# Antibody Recognition of a *Methanospirillum* Oxidase: Replacements at the Interface

The target is pyridoxamine 5'-phosphate oxidase from *Methanospirillum*, or possibly one domain of it. The binder is an antibody Fv, a heavy and a light variable domain. Every structure and every effect on binding described here is a computed, plausible guess, not a laboratory result, and whether any of these designs really binds is unknown.

Target sequence: MTQITEFFKPGTTVNIATIDDGLPRVRPFQFQFESDGKLFFCTAKTKDVYNQLTKNPAIEFVATSPEYVTMRVSGKVTFTDDKNLKEKILSGNELIKTIYQTSDNPVFTLFYLDHGSVKISTMTGEPDKYLTF

Starting design, heavy then light: VH: DVQLQESGPSLVKPSQTLSLTCSVTGDSITSSAWSWIRKFPGNRLEYMGYVLSDGSTYYNPSLKSRISITRDTSKNQYYLDLNSVTTEDTATYYCANAALAYWGQGTLVTVSA VL: DIVLTQSPATLSVTPGNSVSLSCRASQSEDAIIHWYQQKSHESPRLLIKYTEILESGIPSRFRGRGRGTRFRLSINSVETEDFGMYFCQQVSVRQFTFGGGTKLEIK

In silico complex, binder last:
Amino acid sequence: MTQITEFFKPGTTVNIATIDDGLPRVRPFQFQFESDGKLFFCTAKTKDVYNQLTKNPAIEFVATSPEYVTMRVSGKVTFTDDKNLKEKILSGNELIKTIYQTSDNPVFTLFYLDHGSVKISTMTGEPDKYLTF
Amino acid sequence: DVQLQESGPSLVKPSQTLSLTCSVTGDSITSSAWSWIRKFPGNRLEYMGYVLSDGSTYYNPSLKSRISITRDTSKNQYYLDLNSVTTEDTATYYCANAALAYWGQGTLVTVSA
Amino acid sequence: DIVLTQSPATLSVTPGNSVSLSCRASQSEDAIIHWYQQKSHESPRLLIKYTEILESGIPSRFRGRGRGTRFRLSINSVETEDFGMYFCQQVSVRQFTFGGGTKLEIK
């Protein structure tokens, strides 16, 4: 987990791939935070991605650092409406707070990855690294 | 209660900078995020941008080279500067909180030679 | 950029009748849609937030619905105070875009 959270800081943009009736879909998300071994993101229940993930929770996401280190993470997500976690996002991300306003917002939801596979690649010619969590 | 009031010139010449002030009462401008919106003749609205409580800004890409939103926390005011205006910038300008729940009354700015 | 197309541009209605206003996004961006009313000589007023949630103090005759690229605002039994402009707005982390508006006027 430490290697993942050293790479993915709060606010890091990742591109998350989802499955829509067998078709790939991808869009950017902001990584929010790690808590208790979980990697958190947020979305709205009115979005297509929410329907995609509730039907098939398998994801893969990728980000590349300014130093051209690429981290690819795959696993299955779980949704939560936990008020304390929602408050943590809103207090730490004013743009998200501007959008959703309060933790009582019924369409505001979180999803997290609590275990998965990680592939780390660089532009140095070194072998790829493989981790799990 | 939060109240917002726009002020500034009602007439600006082409190529000049349009500068407006929003005075906020009932809340500190450093505790919230604040925005500018304009309404063109013909009733079209355009979201112009916002400033967050930490001072960071978002600008509509269509305006990004011309727009600046700044604050003066000692006066509890925030400002709109729109550079190099043309007659197409004629609009009613509104300040509002970022949630768009509280709006100023609006001020008509005409850009004309 | 996302374009929101509202239709019709103008809608004439006799008070007491019901209407439905359309807002369509040019592409699906998994957007959040809000609806605003603006009466003559007034500032815009938030009516519906997050596609379907009524803002506090807004009459229950207003209803929002939609998904993907297609969104609607319904007004059941239009009252005389409902005439004016109606705007949809798309909000996301990267875009804050208004539709072109629908004018609701007396028939």
């Amino acid at each position: 987990m430490t290697q993942i959270t050293e790479f993915f800081k709060p606010g890091t943009t990742v591109n998350i791939a989802t499955i829509d009736d067998g078709l790939p879909r991808v869009r950017p998300f902001q990584f929010q935070f790690e808590s208790d071994g979980k990697l958190f993101f947020c979305t709205a229940k009115t979005k297509d991605v929410y329907n995609q993930l509730t039907k098939n929770p398998a994801i893969e996401f990728v980000a590349t650092s300014p130093e051209y280190v690429t981290m690819r993470v795959s696993g299955k997500v779980t949704f939560t409406d936990d008020k304390n976690l929602k408050e943590k996002i809103l207090s730490g991300n004013e743009l998200i707070k501007t959008i959703y306003q309060t933790s009582d917002n019924p369409v505001f939801t979180l999803f997290y990855l609590d275990h998965g596979s990680v592939k780390i690649s660089t532009m140095t010619g070194e072998p790829d690294k493989y981790l799990t969590f | 209660d939060v109240q917002l009031q726009e002020s500034g010139p009602s007439l600006v010449k082409p190529s000049q900078t349009l500068s407006l002030t929003c005075s906020v009462t009932g809340d500190s401008i450093t505790s919230s995020a604040w925005s500018w919106i304009r309404k063109f003749p013909g009733n079209r609205l355009e979201y112009m941008g916002y400033v967050l409580s930490d001072g960071s800004t978002y600008y509509n890409p269509s305006l990004k080279s011309r727009i600046s939103i700044t604050r003066d926390t000692s006066k509890n005011q925030y400002y709109l500067d729109l550079n190099s205006v043309t007659t197409e910038d004629t609009a009613t300008y509104y300040c509002a909180n970022a949630a768009l729940a509280y709006w100023g009354q609006g001020t008509l700015v005409t850009v004309s030679a | 950029d996302i374009v929101l197309t509202q239709s019709p541009a103008t809608l004439s209605v006799t008070p007491g009748n019901s209407v439905s206003l359309s807002c369509r996004a040019s592409q699906s961006e998994d957007a959040i849609i809000h609806w605003y009313q603006q009466k003559s000589h007034e500032s815009p007023r938030l009516l519906i937030k997050y596609t379907e949630i009524l803002e506090s103090g807004i009459p229950s005759r207003f209803r929002g619905r939609g998904r993907g690229t297609r969104f609607r605002l319904s007004i059941n039994s239009v009252e005389t105070e409902d005439f004016g402009m109606y705007f949809c707005q798309q909000v996301s982390v990267r875009q804050f875009t208004f539709g072109g508006g629908t004018k609701l006027e007396i028939k």

Residues are numbered sequentially along each chain. In the starting model, the heavy chain sits against the target's 94 to 101 segment. Heavy Tyr50 lies on target Leu95, and heavy Leu52 and Ser53 meet target Glu94, the serine through hydrogen bonds from both backbone and side chain. Heavy Asp54 brings a second negative charge close to that glutamate. Heavy Ala98 and Ala99 rest on target Thr98 and Gln101.

The light chain covers a neighboring surface. Light Ile32 nestles among target Ala44, Lys47 and Tyr100. Light Tyr50 reaches target Ile99, Tyr100, Asn105 and Val107, light Asp30 touches Lys47, and light Arg67 hydrogen-bonds to Asn51.

Each design below is compared with the best one so far, called the template.

## 1. Heavy Ser31 to Arg, light Ile32 to Leu

Binding-wise, the variant with heavy Ser31 to Arg and light Ile32 to Leu is predicted to be improved, and it becomes the template. Heavy residue 31, in CDR-H1, has no steady contact with the target before or after. Light residue 32, in CDR-L1, keeps the same three neighbors: target Ala44, Lys47 and Tyr100. Elsewhere, heavy Ser53 loses its backbone hydrogen bond to Glu94, and heavy Ala98 leaves Thr98. The contacts do not explain the gain.

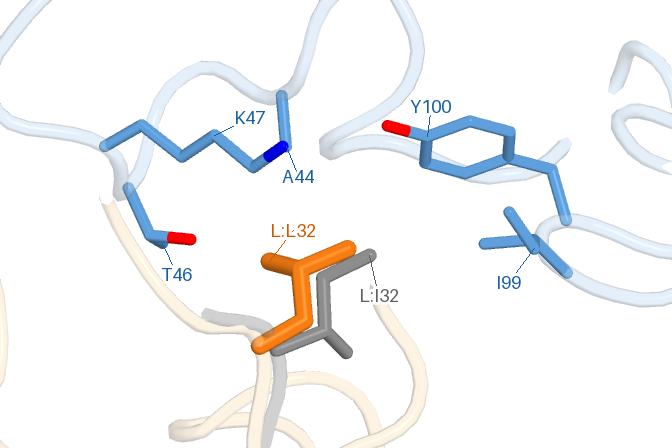
Light Ile32 to Leu beside target Ala44, Lys47 and Tyr100, with the old side chain in gray, the new one in orange and the target's residues in blue. Throughout, dashed lines are the polar contacts of just the one model drawn; the text goes by what most predictions agree on, which may be fewer bonds.

## 2. Heavy Asp54 to Thr, light Arg94 to Tyr

The pairing of heavy Asp54 to Thr with light Arg94 to Tyr is worth a look, because it is predicted to improve binding to the target. It is the new template. In CDR-H2, Thr54 only grazes target Glu94, where Asp54 had set like charges close together. In CDR-L3, Arg94 had little more than a brush with Leu95. Tyr94 instead lies against target Thr13 and Pro28, and its side chain hydrogen-bonds to Thr13 and to the backbone of Gln30. Less repulsion and more polar contact would both fit the gain, but the two replacements are not separated.

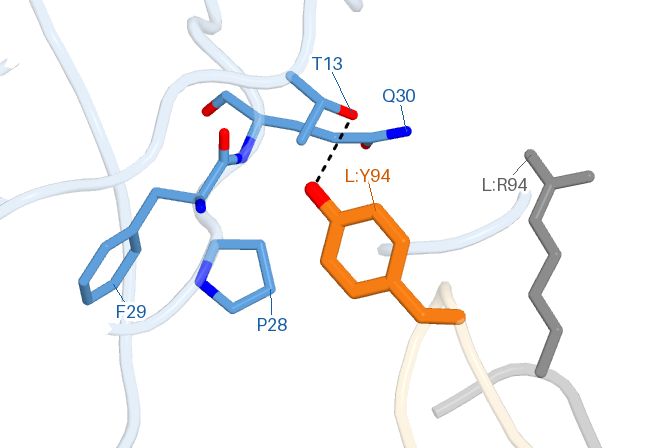
Light Arg94 to Tyr near target Thr13, Pro28, Phe29 and Gln30, with the old binder laid onto the new pose.

## 3. Heavy Leu52 to Arg, light Val91 to Lys

Against the target, heavy Leu52 to Arg with light Val91 to Lys makes for a much worse binder, by prediction, and the template stands. In CDR-H2, Leu52 covers target Glu94 and Leu95; Arg52 keeps the glutamate but loses the leucine. In CDR-L3, Val91 rests on target Ile99, which Lys91 scarcely meets. Heavy Tyr50 also comes away from Leu95. A likely reason is that charged side chains are poor partners for the greasy Leu95 and Ile99, though either replacement could carry most of the loss.

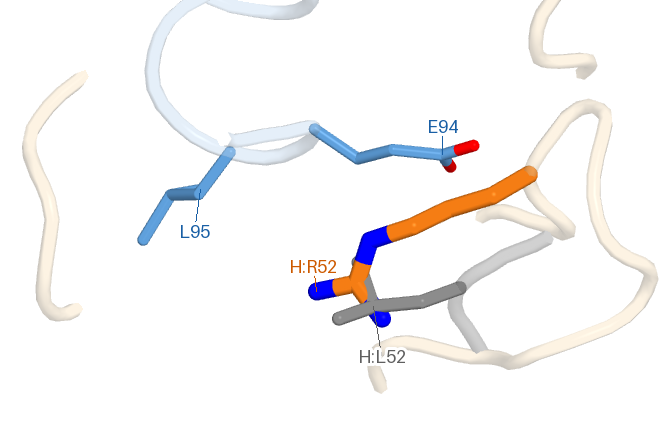
Heavy Leu52 to Arg beside target Glu94 and Leu95.

## 4. Light Ser92 to Asp

With light Ser92 to Asp, the overall complex seems just as tightly bound in the model, and the template is kept. Ser92, in CDR-L3, makes only slight contact with target Ile99. Asp92 forms a salt bridge with target Lys47, an obvious match of opposite charges. That it brings no predicted gain may reflect the cost of drawing both charged groups away from water.

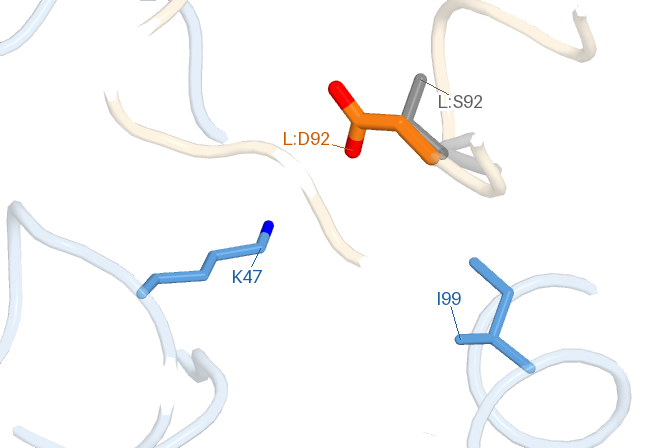
Light Ser92 to Asp near target Lys47 and Ile99.

## 5. Heavy Tyr50 to Phe, light Tyr94 to Leu

The binder is changed by heavy Tyr50 to Phe and light Tyr94 to Leu. What follows for binding is a predicted impairment, so the template remains. Phe50, in CDR-H2, still lies on target Leu95, as the tyrosine did. Light Leu94 gives up Tyr94's hydrogen bonds to Thr13 and the Gln30 backbone, along with its contact with Pro28, and turns to Leu95 instead. Lost polar contact at light 94 may contribute, but the pair leaves its share unknown.

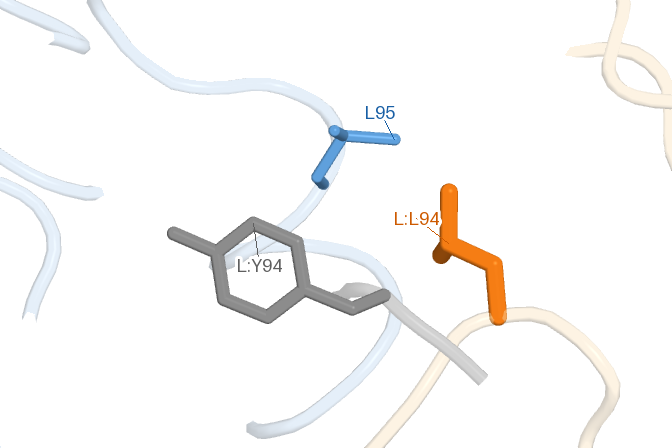
Light Tyr94 to Leu beside target Leu95, with the old binder laid onto the new pose.

## 6. Light Asp30 to Thr, light Ile53 to Val

Carrying light Asp30 to Thr and light Ile53 to Val, the complex with the target is predicted to be less stable than the template, which is retained. In the template, Asp30 forms a salt bridge with target Arg27, touches Lys47 and Val49, and hydrogen-bonds to the backbone of Asp48 and Val49. It does so despite the like charge of Asp48 nearby. Thr30 merely skims Lys47. In CDR-L2, Ile53 rests on target Val107, while the smaller Val53 hardly reaches it. Thr30 has no charge to offer Arg27, a plausible part of the loss.

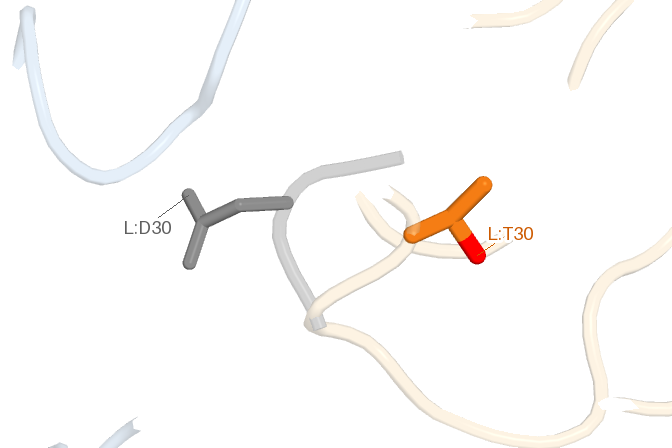
Light Asp30 to Thr, with the old binder laid onto the new pose and no target residue close enough to be drawn.

## 7. Heavy Ala99 to Asp, light Tyr94 to Asp

Binding-wise, the variant with heavy Ala99 to Asp and light Tyr94 to Asp is predicted to be impaired, and the template does not change. In CDR-H3, Ala99 has only marginal contact with target Thr98 and Gln101, whereas Asp99 hydrogen-bonds to Gln101. At light 94 the tyrosine's contacts with Thr13, Pro28 and Gln30 disappear, and Asp94 finds no steady partner. Light Val93 also leaves Gln30. The small, charged aspartate probably cannot replace the broad tyrosine ring, and the new bond at heavy 99 does not make up the difference.

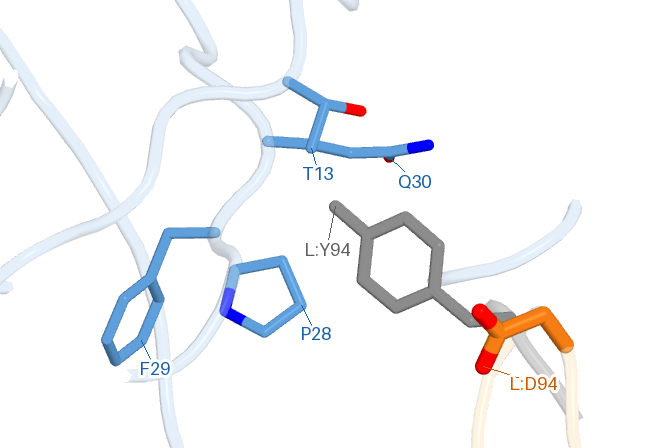
Light Tyr94 to Asp near target Thr13, Pro28, Phe29 and Gln30.

## 8. Heavy Ser53 to Arg, light Leu32 to Val

Heavy Ser53 to Arg with light Leu32 to Val is worth a look, because it is predicted to impair binding to the target severely. The template holds. Arg53 keeps the backbone hydrogen bond to target Glu94, but its side chain lies against the glutamate where serine's had hydrogen-bonded. Light Val32 stays on Lys47 and loses Ala44 and Tyr100. Light Tyr50 also drops its backbone hydrogen bond to Thr46. Valine is smaller than leucine and probably fills this site less well, although the arginine may share the blame.

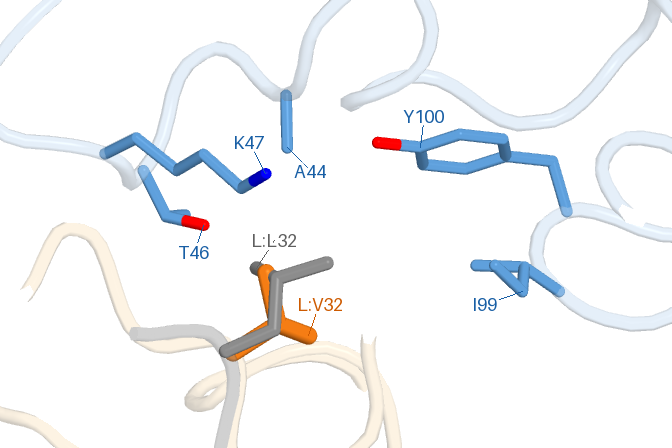
Light Leu32 to Val beside target Ala44, Lys47 and Tyr100.

## 9. Heavy Thr54 to Asp, light Val93 to Leu

Against the target, heavy Thr54 to Asp with light Val93 to Leu makes for a worse binder, by prediction, and the template stays in place. Both Thr54 and Asp54 come only marginally near target Glu94. Light Leu93 keeps valine's contacts with Gln30 and Leu95. Elsewhere, heavy Tyr50 leaves Leu95, and heavy Ser53 loses its backbone hydrogen bond to Glu94. Restoring a negative charge near Glu94 may be unfavorable, but the bulkier leucine cannot be ruled out as a cause.

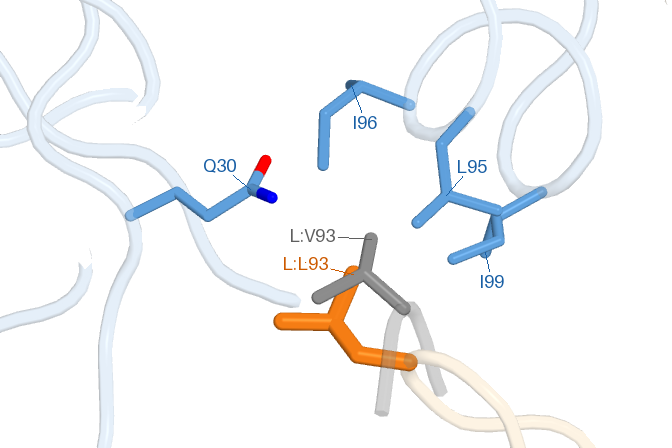
Light Val93 to Leu near target Gln30, Leu95, Ile96 and Ile99.

## 10. Light Thr51 to Gln

With light Thr51 to Gln, the overall complex seems more tightly bound in the model, and this design becomes the template. Thr51, in CDR-L2, has only a glancing contact with target Thr46. The Gln51 side chain hydrogen-bonds to both the backbone and the side chain of that threonine. Because this replacement comes alone, the predicted gain belongs to it. The longer, polar side chain probably helps by reaching a partner that threonine could not engage.

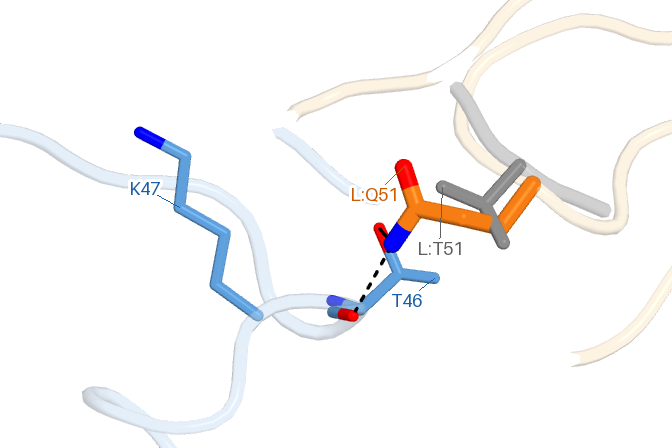
Light Thr51 to Gln beside target Thr46 and Lys47.

## 11. Heavy Ala99 to Leu, light Asp30 to Asn

The binder is changed by heavy Ala99 to Leu and light Asp30 to Asn. What follows for binding is a predicted impairment, and the template is unchanged. Leu99 rests on target Gln101, just as alanine does. Light Asn30 touches Arg27 but loses the salt bridge to it, the contacts with Lys47, Asp48 and Val49, and the hydrogen bonds to the backbone of the last two. Asparagine is close to aspartate in size but lacks its charge, which suggests that the charge matters here.

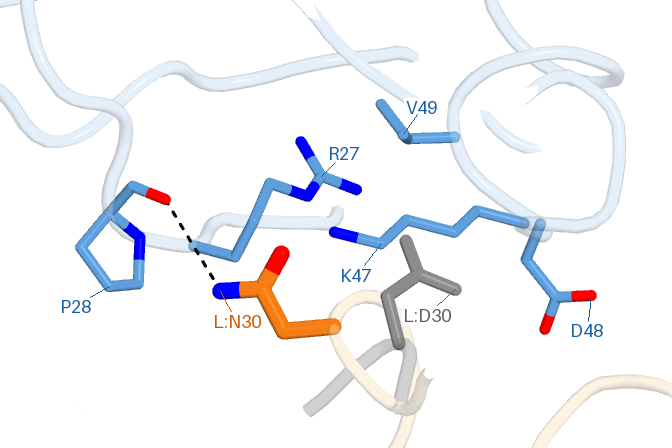
Light Asp30 to Asn near target Arg27, Pro28, Lys47, Asp48 and Val49.

## 12. Heavy Ser32 to Arg, light Leu32 to Gly

Carrying heavy Ser32 to Arg and light Leu32 to Gly, the complex with the target is predicted to be far less stable than the template, which stays. Heavy Ser32, in CDR-H1, only just meets target Glu94, and light Leu32 fills its usual place among Ala44, Lys47 and Tyr100. The model places neither new residue with confidence, so their contacts cannot be read. Glycine has no side chain with which to replace leucine's greasy contact, a likely but unisolated contribution.

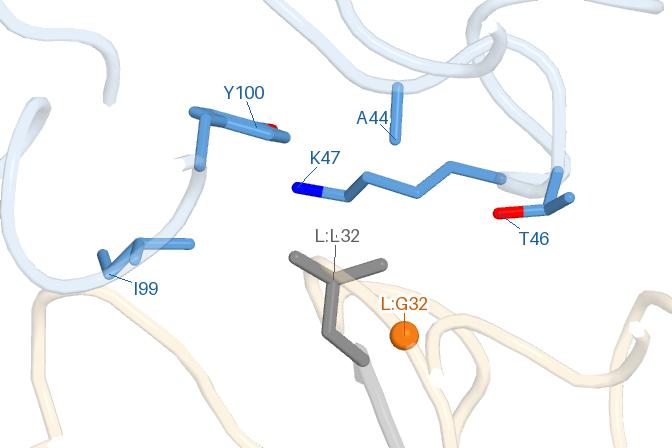
Light Leu32 to Gly beside target Ala44, Lys47 and Tyr100.

## 13. Heavy Ala99 to Pro, light Tyr94 to Leu

Binding-wise, the variant with heavy Ala99 to Pro and light Tyr94 to Leu is predicted to be about unchanged, so the template is kept. Pro99 rests on target Gln101 as alanine does, though neighboring heavy Ala98 loses Thr98. Light Leu94 finds no steady partner, giving up the hydrogen bond to Thr13 and the contact with Pro28. Either Tyr94 is worth less than its contacts suggest, or Pro99 offsets its loss; the pair cannot say which.

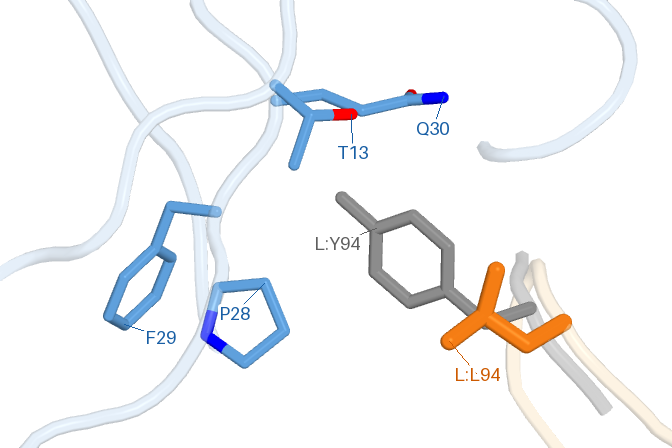
Light Tyr94 to Leu near target Thr13, Pro28, Phe29 and Gln30.

## 14. Heavy Leu52 to Phe, light Val93 to Glu

Heavy Leu52 to Phe with light Val93 to Glu is worth a look, because it is predicted to leave binding to the target about where it was. The template carries on. Phe52 keeps leucine's contacts with target Glu94 and Leu95. Light Glu93 trades Gln30 and Leu95 for Ile99 while holding Ile96. Around them, heavy Tyr50 shifts from Leu95 to Thr98, and light Phe96 moves onto Leu95. Phenylalanine is greasy like leucine, which may be why it serves at heavy 52.

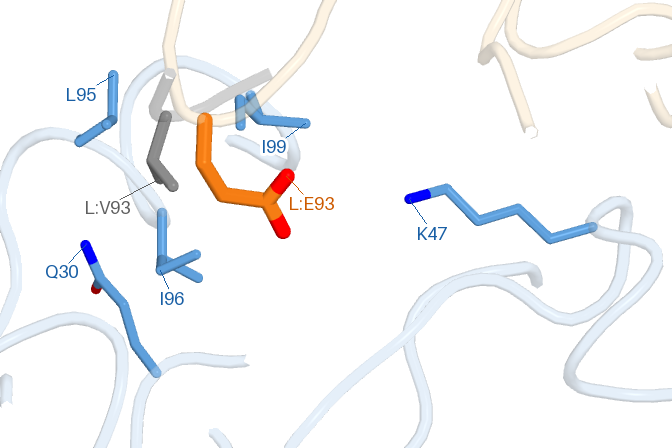
Light Val93 to Glu near target Gln30, Leu95, Ile96 and Ile99.

## 15. Light Tyr50 to Ser, light Tyr94 to Trp

Against the target, light Tyr50 to Ser with light Tyr94 to Trp makes for a far worse binder, by prediction, and the template is not replaced. Tyr50 lies across target Ile99, Tyr100, Asn105 and Val107, with side-chain hydrogen bonds to Asn105 and the backbone of Ile99. Ser50 has only faint contact with Asn105 and Val107. Trp94 covers Thr13, Pro28, Phe29 and Gln30 but lacks tyrosine's hydrogen bond to Thr13. The small serine probably leaves much of the surface at light 50 uncovered, though the pair does not prove it.

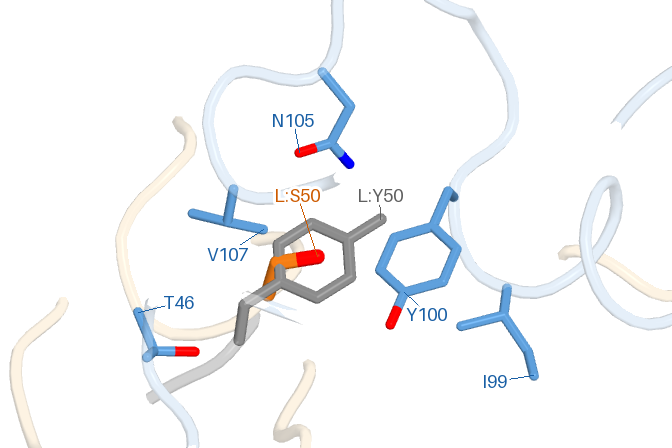
Light Tyr50 to Ser beside target Ile99, Tyr100, Asn105 and Val107.

## 16. Heavy Ala101 to Asp, light Phe96 to Arg

With heavy Ala101 to Asp and light Phe96 to Arg, the overall complex seems more tightly bound in the model, and the pair passes into the template. Heavy Asp101, in CDR-H3, comes only lightly against target Gln101, where alanine had no steady contact. Light Phe96, in CDR-L3, also lacked a steady partner, while Arg96 hydrogen-bonds to target Thr98. That new polar contact may account for some of the gain, but the effects are not separated.

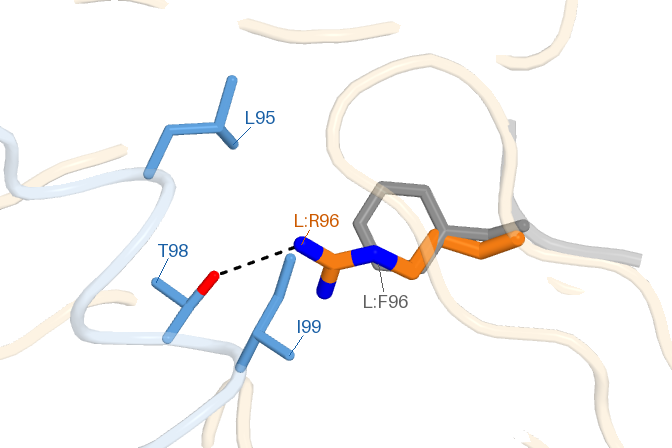
Light Phe96 to Arg near target Leu95, Thr98 and Ile99.

## 17. Light Asp30 to Leu, light Tyr94 to Leu

The binder is changed by light Asp30 to Leu and light Tyr94 to Leu. What follows for binding is a predicted impairment, and the template stands. Leu30 swaps Lys47 and Asp48 for Arg27 and Pro28, and aspartate's hydrogen bonds to the backbone of Asp48 and Val49 are gone. Leu94 has no steady partner. A new salt bridge from light Glu29 to Arg27 does not rescue the design. Leucine cannot make aspartate's polar contacts, which probably matters at light 30.

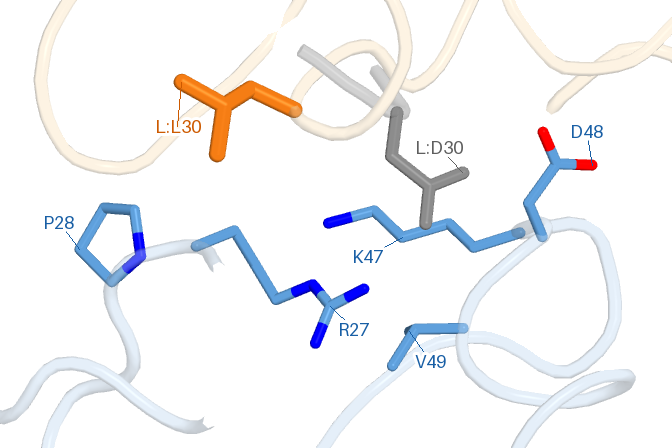
Light Asp30 to Leu near target Arg27, Pro28, Lys47, Asp48 and Val49.

## The final design

The overall best is the design from section 16, predicted to bind far better than the starting one. It carries heavy Arg31, Thr54 and Asp101, and light Leu32, Gln51, Tyr94 and Arg96.

Final design, heavy then light: VH: DVQLQESGPSLVKPSQTLSLTCSVTGDSITRSAWSWIRKFPGNRLEYMGYVLSTGSTYYNPSLKSRISITRDTSKNQYYLDLNSVTTEDTATYYCANAALDYWGQGTLVTVSA VL: DIVLTQSPATLSVTPGNSVSLSCRASQSEDALIHWYQQKSHESPRLLIKYQEILESGIPSRFRGRGRGTRFRLSINSVETEDFGMYFCQQVSVYQRTFGGGTKLEIK

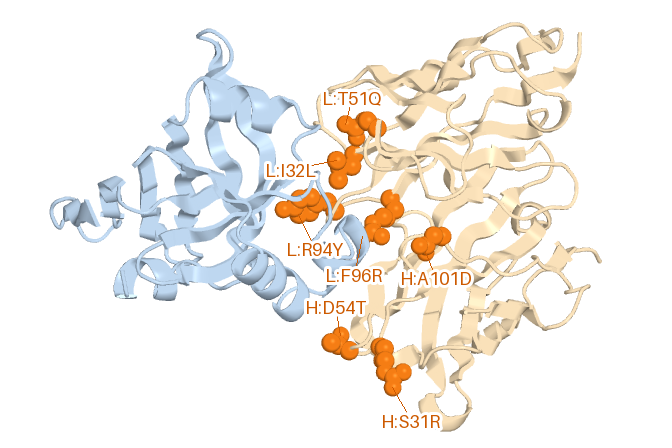
The whole final complex, with the target in pale blue, the binder in pale orange and the side chains that differ from the start as orange spheres.

## What this target wants from a binder

The predictions favor a light chain that does much of the work. Position 50 favors a broad tyrosine that can also hydrogen-bond, and position 32 favors leucine among target Ala44, Lys47 and Tyr100. Position 30 favors aspartate: threonine, asparagine and leucine all appear in weaker designs, though always with a partner. Glutamine at 51 is the clearest lesson, since it was tried alone. Arginine at 96 is promising but unisolated. Tyrosine at 94 makes good contacts, yet leucine there once cost nothing overall, so its value is uncertain.

On the heavy chain, position 52 favors a greasy side chain, leucine or phenylalanine, over target Leu95. Serine at 53 suits Glu94, and a small residue suffices at 99.

The predictions advise against negative charge at heavy 54, near Glu94, and against positive charge facing Leu95 and Ile99, with the doubt that paired replacements leave. They also caution that a new contact is no guarantee: the salt bridge from light Asp92 to Lys47 changed nothing overall.